Scientist: Our target is a response regulator from Caballeronia, possibly a single domain of it: GPDHAERRHADTRAGNETILVVDDRPDVAEVAAINLQQGGYKTIVAHGAHDALEELSRHPEIELLFTDLIMPGGMNGVMLAQEARRRKPLLRVLLTTGYADTSIARNDLDGTEFPVLHKPYQAIELRAAISQALHNPGTDS

We start from this 77-residue minibinder: MTRGEKEARLYELLSRILAVDVEEAKAILRRALPGDPAERDALVDEAFDDYEAAPDPGSIDALGELVRQIRRYKFAQ

Predicted structure:
């Protein structure tokens, strides 16, 4: 008989992209990573900006950086994203931020086009935002 | 069981409970977590009560806090 529609949707939904997930709260990062794995993505987790840059160097297959905006340790998510893009110009980026962080993200992102997933968000919103960040043509050609 | 094997089992368990609704997740945890049934069930109930009372139930952040509370059980075995 014909293939199930679910299998066809899986083929168009995720194709083994590797997402670097950055959050200084380990269990939040783990939940985000599990959710993305259930969507078909591979994940690498880092708990701070410097650890994230190390993982980026170790894993050239990383295609998208998903990072919280506010993190302790001197380098916030925008600074991380800017440095990561300097090292890998084709790297896709998705920032996440709470309500109080919105004005900071807007000011820091003037002239910079990093998409933002606003908190609170649920699992399906995360997967949709990741898919959009990976598959919307913003820098092709 | 080794620490690495316990960690892998915990991640598998977390993947299952995060994929279902609250009542199914509680049932899974009550069957899977070791320890005294009364203490285990009370901790599971408390964790989900806190989760459902959060200002953002269903969000990734609220689920992360739930996972943090459940993680306390893995070292009782």
């Amino acid at each position: 008989g014909p293939d199930h529609a679910e299998r066809r949707h899986a083929d168009t939904r995720a194709g083994n992209e590797t997402i670097l997930v950055v959050d200084d709260r380990p269990d939040v990062a783990e939940v985000a990573a599990i959710n993305l794995q259930q969507g078909g993505y591979k994940t690498i987790v880092a708990h701070g900006a410097h650890d994230a840059l190390e993982e980026l160097s170790r894993h050239p297959e990383i295609e998208l950086l998903f990072t919280d905006l506010i993190m302790p340790g001197g380098m916030n998510g925008v600074m991380l994203a800017q440095e990561a893009r300097r090292r890998k110009p084709l790297l896709r980026v998705l920032l996440t931020t709470g309500y109080a962080d919105t004005s900071i993200a807007r000011n820091d992102l003037d002239g910079t086009e990093f998409p933002v997933l606003h908190k609170p968000y649920q699992a399906i919103e995360l997967r949709a935002a990741i898919s959009q960040a990976l598959h919307n043509p913003g820098t092709d050609s | 069981m080794t620490r690495g094997e316990k960690e892998a089992r915990l991640y598998e368990l977390l993947s299952r409970i995060l994929a279902v609704d609250v009542e199914e997740a509680k049932a899974i945890l009550r069957r899977a977590l070791p320890g005294d049934p009364a203490e285990r069930d009370a901790l599971v109930d408390e964790a989900f009560d806190d989760y459902e009372a959060a200002p953002d139930p269903g969000s990734i952040d609220a689920l992360g806090e739930l996972v943090r509370q459940i993680r306390r059980y893995k070292f009782a075995q």

Where does it sit?

Colleague: On a hydrophobic patch formed by the target's Val31, Ala32 and Ile34, bordered by acidic Asp27 and Glu30, basic Arg25 and Lys119, and a loop carrying Pro120 and Tyr121. The structures, and whether a replacement helps or harms binding, are computed rather than measured.

Scientist: Were the binder to carry aspartate 56 to histidine, how would it fare?

Colleague: Likely worse than the start, which remains our working design. Asp56, in a binder loop, rests against target Pro120. With histidine the binder has no reliable placement, and that contact doesn't explain why.

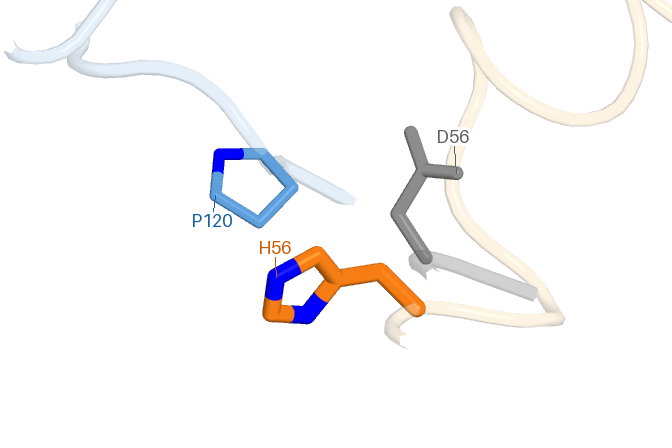
Aspartate 56 to histidine near target Pro120, with the old side chain gray, the new one orange and target residues blue. Here and below, any dashes link polar atoms that lie close in one sampled model; some don't hold up in repeat predictions, and the text doesn't count them.

Scientist: How would you classify tyrosine 11 to serine with glycine 58 to tryptophan?

Colleague: As affinity-reducing, by prediction. In the binder's first helix, Ser11 trades tyrosine's packing against target Glu30 for a hydrogen bond. In its loop, Trp58 leans on target Gln122, which glycine only grazes. Either replacement could be responsible.

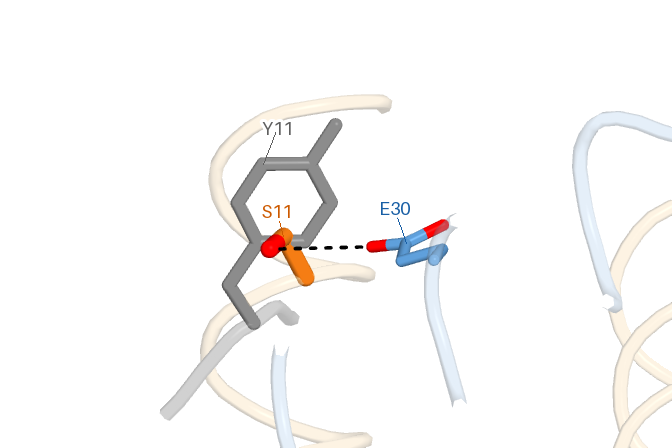
Tyrosine 11 to serine beside target Glu30.

Scientist: Does tyrosine 11 to glutamine gain or lose affinity?

Colleague: It is predicted to lose a great deal. The ring lying against target Glu30 is gone, and no convincing complex emerges. Flexible glutamine may be a poor substitute for that flat surface.

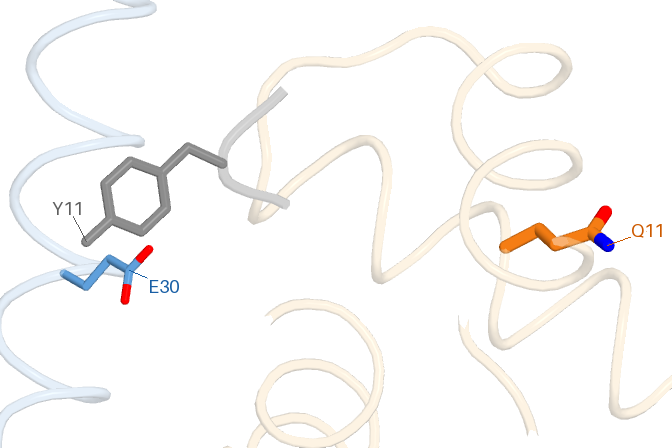
Tyrosine 11 to glutamine, overlaid on the earlier pose beside target Glu30.

Scientist: Aspartate 56 to histidine with alanine 62 to glutamate would impair recognition. True?

Colleague: Not true; predicted recognition improves, and both enter the working design. His56 meets target Pro120 as aspartate does, while position 62, in the binder's fourth helix, has no lasting target contact before or after. Since histidine alone fares worse, Glu62 appears to make the difference, alone or together with it, though the contacts don't show how.

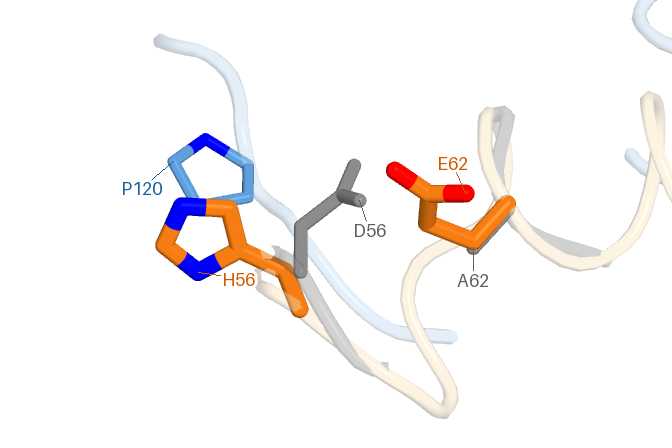
Aspartate 56 to histidine and alanine 62 to glutamate, with target Pro120.

Scientist: Should we expect improvement from glutamate 7 to tryptophan with alanine 19 to leucine?

Colleague: No, expect a steep decline. In the first helix, Glu7 sits near the like-charged target Glu30, and Ala19 brushes target Gln38. The variant has no dependable placement, so perhaps the added bulk outweighs any relief from repulsion.

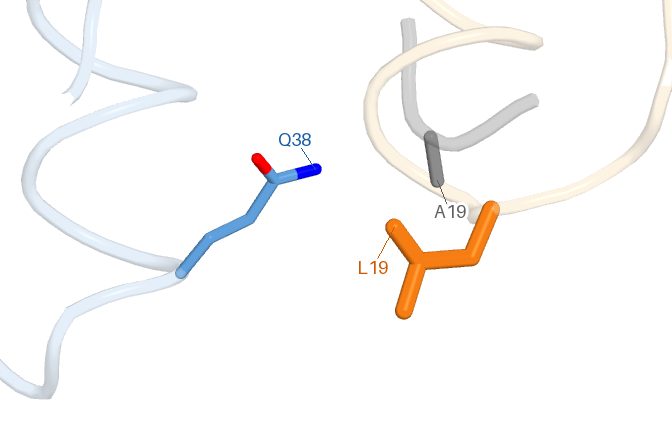
Alanine 19 to leucine, overlaid on the earlier pose beside target Gln38.

Scientist: How would tyrosine 11 to histidine with leucine 18 to glutamate fare?

Colleague: Likely far worse, with no clear docking. In the working design, Tyr11 now lies against target Ile34 and Gln37, hydrogen-bonding to the latter, and Leu18, on the same helix, covers target Val31 and Ile34. Burying a charge there is plausibly costly, although this round doesn't separate the replacements.

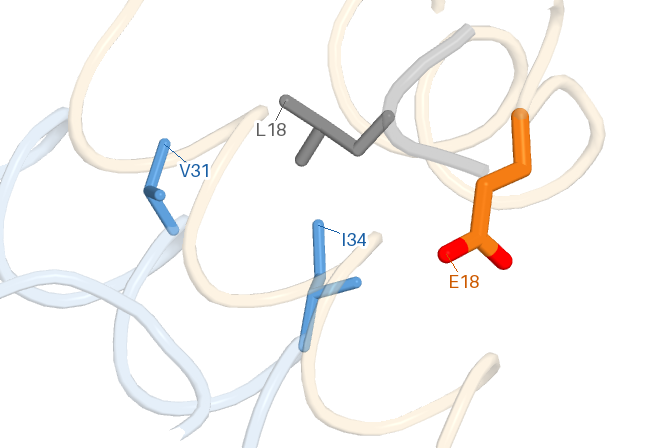
Leucine 18 to glutamate, overlaid on the earlier pose beside target Val31 and Ile34.

Scientist: How would you classify leucine 18 to methionine?

Colleague: As strongly affinity-reducing in the prediction, which finds no settled complex. Methionine is hydrophobic too, so target Val31 and Ile34 seem to prefer leucine's branched shape to a longer, more flexible chain.

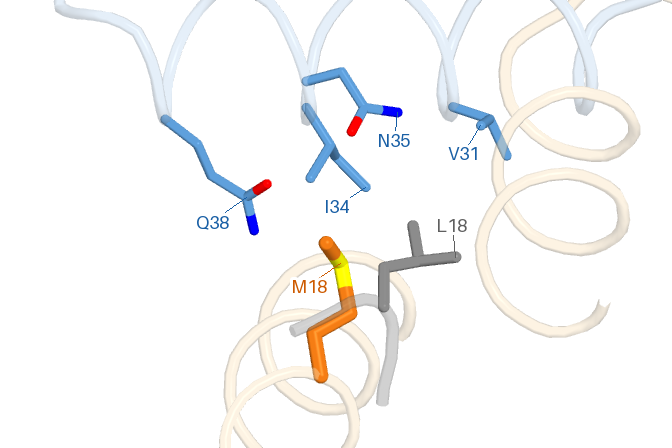
Leucine 18 to methionine, overlaid on the earlier pose near target Val31, Ile34, Asn35 and Gln38.

Scientist: Does serine 15 to glutamine gain or lose affinity?

Colleague: It loses heavily in modelled affinity. Ser15, in the first helix, only skims target Ile34 and Gln38, yet glutamine leaves the binder's placement uncertain. There may be room only for something small.

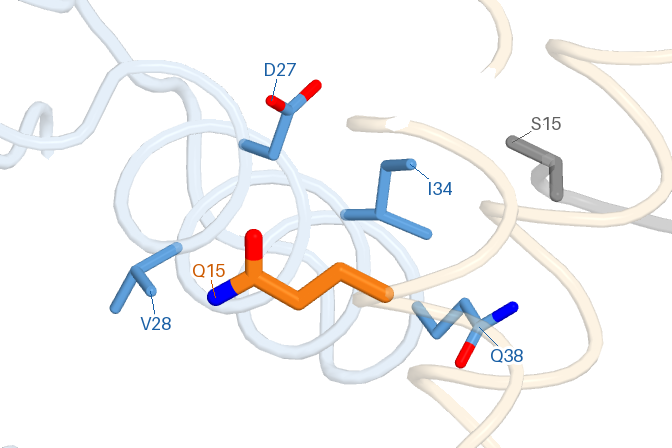
Serine 15 to glutamine, overlaid on the earlier pose near target Ile34 and Gln38.

Scientist: Glycine 58 to alanine would impair recognition. True?

Colleague: True, severely, according to the prediction. Gly58 hardly reaches target Gln122, so lost contact is an unlikely reason why the variant finds no firm position. The binder's loop may need a backbone shape that glycine adopts more easily.

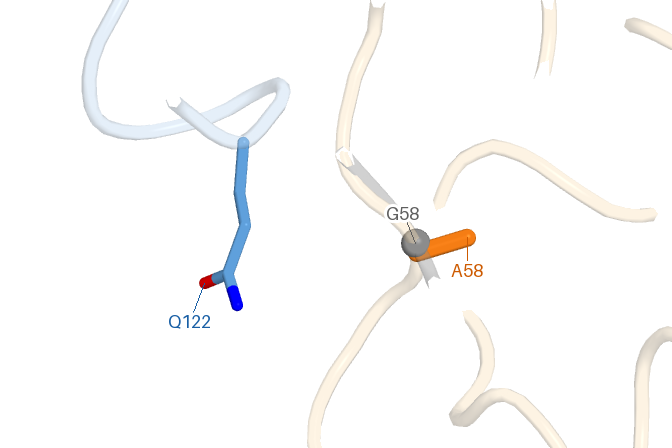
Glycine 58 to alanine beside target Gln122.

Scientist: If we introduce arginine 3 to glutamate, should the binder improve?

Colleague: Yes, improvement is expected, and Glu3 joins the working design. Neither residue, early in the first helix, steadily touches the target, so contacts don't explain it. Negative charge often stabilizes a helix's amino end, which may apply here.

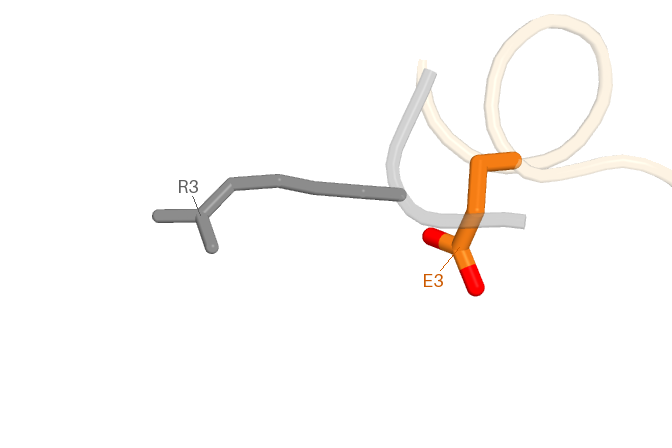
Arginine 3 to glutamate, with no target residue close enough to draw.

Scientist: How would the binder fare with aspartate 61 to valine and arginine 71 to lysine?

Colleague: Likely far worse, without a credible complex. Both sit in the fourth helix. Asp61, though near the target's like-charged Asp23, forms salt bridges with its Arg25 and Lys119, while binder Arg71 bridges target Asp27 and Glu30. Valine has no charge, and lysine may span those acids less well than arginine's broad tip.

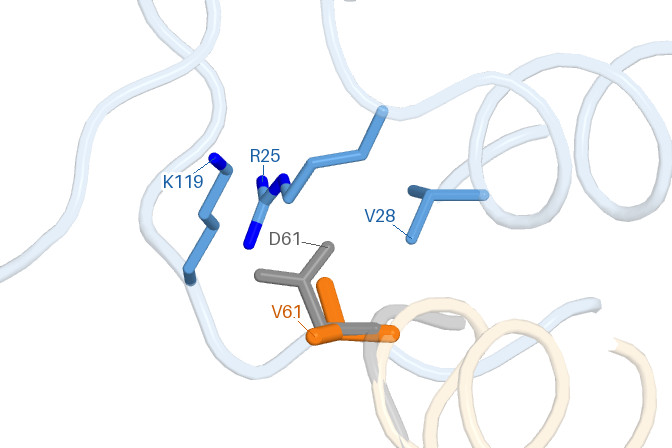
Aspartate 61 to valine near target Arg25, Val28 and Lys119.

Scientist: Classify histidine 56 to asparagine with glycine 58 to valine.

Colleague: Sharply affinity-reducing, as computed. His56 lies on target Pro120 and Gly58 skirts target Gln122, but the variant cannot be placed with confidence. That fits a loop needing glycine, though Asn56 may contribute.

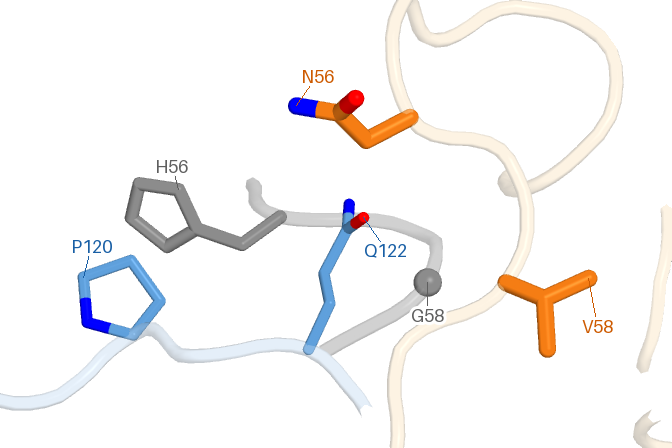
Histidine 56 to asparagine and glycine 58 to valine, overlaid on the earlier pose near target Pro120 and Gln122.

Scientist: Does leucine 14 to asparagine with arginine 71 to histidine gain or lose affinity?

Colleague: A large loss is predicted, with no clear binding arrangement. Histidine, shorter and mostly neutral, probably cannot keep Arg71's bridges to target Asp27 and Glu30. Leu14 only brushes target Glu30 and Ile34, but asparagine could also unsettle the binder's first helix.

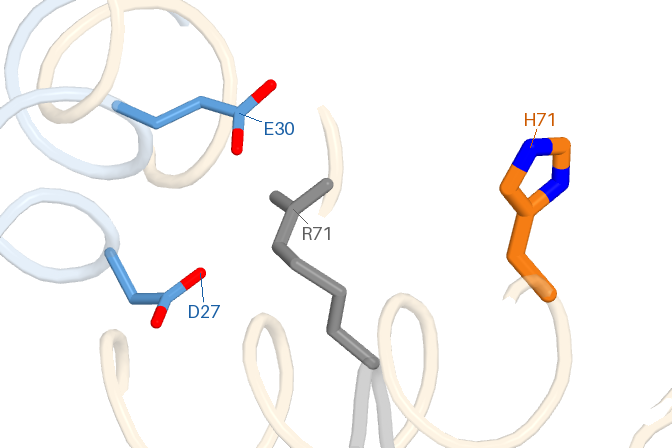
Arginine 71 to histidine, overlaid on the earlier pose beside target Asp27 and Glu30.

Scientist: Tyrosine 11 to glutamine with aspartate 61 to leucine would impair recognition. True?

Colleague: True; predicted recognition suffers badly, and docking is uncertain. The binder gives up its ring against target Ile34 and Gln37, and its charge facing target Arg25 and Lys119. Gln11 is already unfavorable alone in the starting design, so we can't blame just leucine.

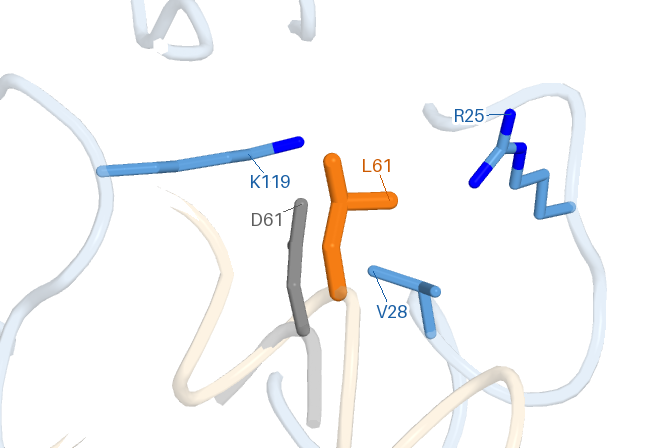
Aspartate 61 to leucine near target Arg25, Val28 and Lys119.

Scientist: Should leucine 18 to histidine with isoleucine 60 to leucine improve things?

Colleague: No, expect a major decline, with no trustworthy placement. Ile60, in the fourth helix, nestles against target Val31, Ala32 and Tyr121, and its backbone hydrogen-bonds to that tyrosine's backbone. Leucine branches differently, and His18 brings polarity to target Val31 and Ile34. Either could spoil the fit.

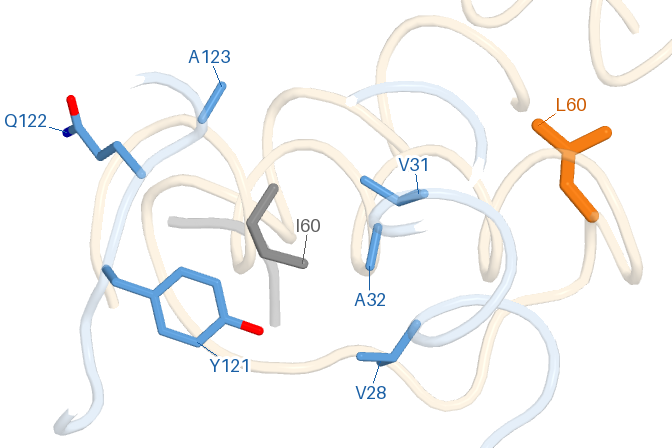
Isoleucine 60 to leucine, overlaid on the earlier pose near target Val31, Ala32 and Tyr121.

Scientist: Were the binder to carry tyrosine 11 to serine and lysine 74 to tyrosine, how would it fare?

Colleague: Likely better, and the working design takes both. Ser11 only grazes target Glu30 and Ile34, giving up tyrosine's packing and its hydrogen bond to target Gln37. Position 74, in the fourth helix, has no persistent target contact either way. The contacts don't account for the gain, and neither replacement can be credited alone.

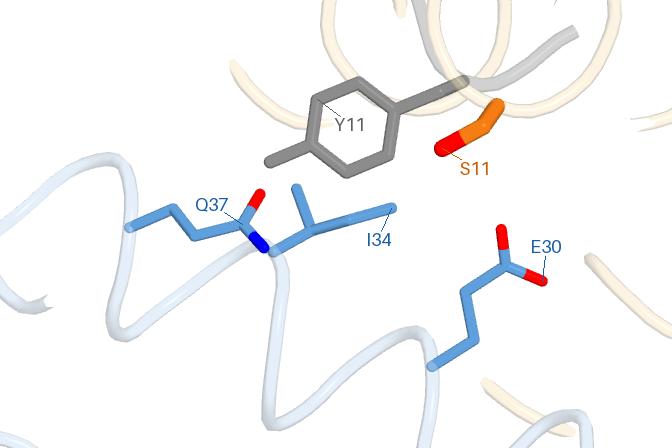
Tyrosine 11 to serine near target Glu30, Ile34 and Gln37.

Scientist: How would you classify glycine 64 to glutamine?

Colleague: As greatly reducing predicted affinity. Gly64 lightly touches target Asp27, Val28 and Val31 from the fourth helix. Glutamine yields no well-defined complex, perhaps because the helix passes too close to admit it.

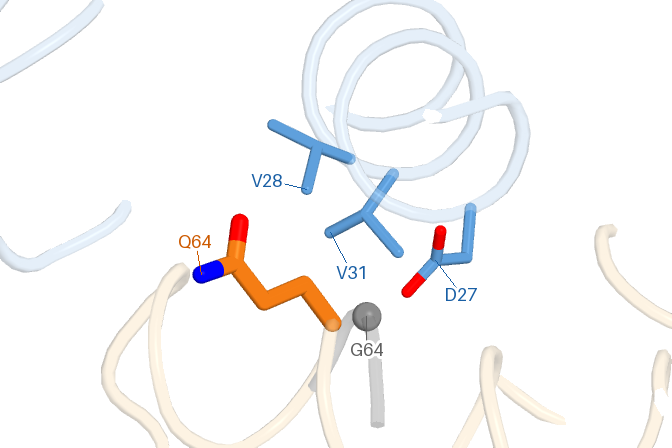
Glycine 64 to glutamine near target Asp27, Val28 and Val31.

Scientist: Does valine 20 to isoleucine with glycine 64 to valine gain or lose affinity?

Colleague: It is expected to lose a lot. Loop position 20 makes no steady contact in either form, while Val64 presses on target Asp27, Val28 and Val31. Binder Ile60 gains target Ala123, and binder Arg68 forms a salt bridge with Asp27. However, binder Leu18 loses Val31, Ile60 loses Ala32, and Asp61 loses its bridge to target Arg25. Valine probably wedges the surfaces out of register.

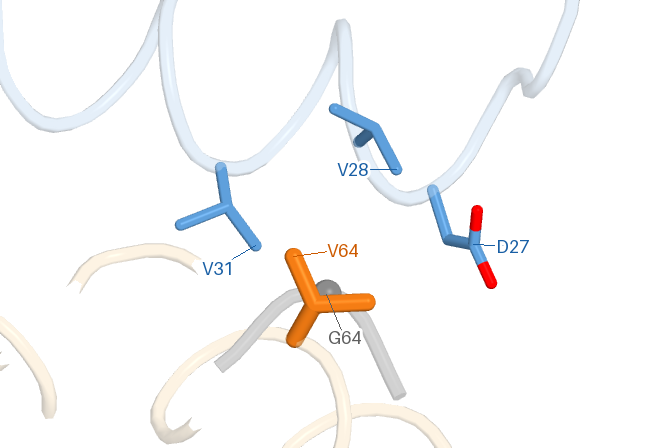
Glycine 64 to valine near target Asp27, Val28 and Val31.

Scientist: Which design comes out best overall?

Colleague: The one carrying Glu3, Ser11, His56, Glu62 and Tyr74, predicted to be far better than the start, with a confidently modelled interface: MTEGEKEARLSELLSRILAVDVEEAKAILRRALPGDPAERDALVDEAFDDYEAAPHPGSIDELGELVRQIRRYYFAQ

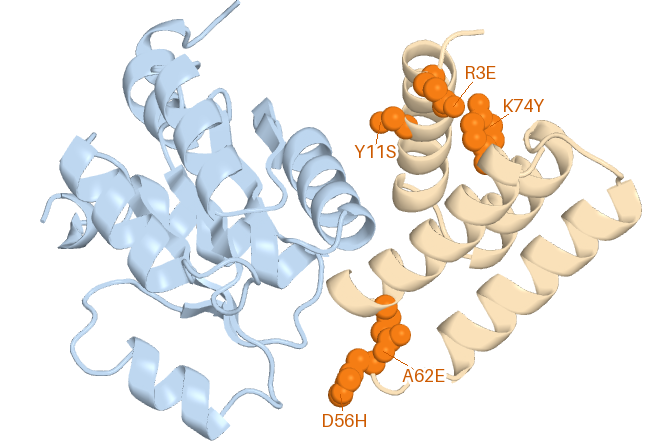
The final complex, with the target pale blue, the binder pale orange and side chains that differ from the start as orange spheres.

Scientist: What does this target want from a binder?

Colleague: The predictions favor branched hydrophobic side chains around target Val31, supplied by binder Leu18, Ile60, Leu63 and Val67. Complementary charges flank them, with Asp61 facing target Arg25 and Lys119, and Arg71 facing target Asp27 and Glu30. Binder His56 rests on target Pro120, and backbone hydrogen bonds link binder Ser15, Pro57 and Ile60 to target Gln38, Gln122 and Tyr121, respectively.

They disfavor enlarging the binder's Ser15, Gly58 or Gly64, reshaping Leu18, and placing glutamine at 11. Variants altering the salt bridges also fare poorly, though each carries another replacement. The predicted gains come from the rim and beyond, so preserve the snug center and explore around it.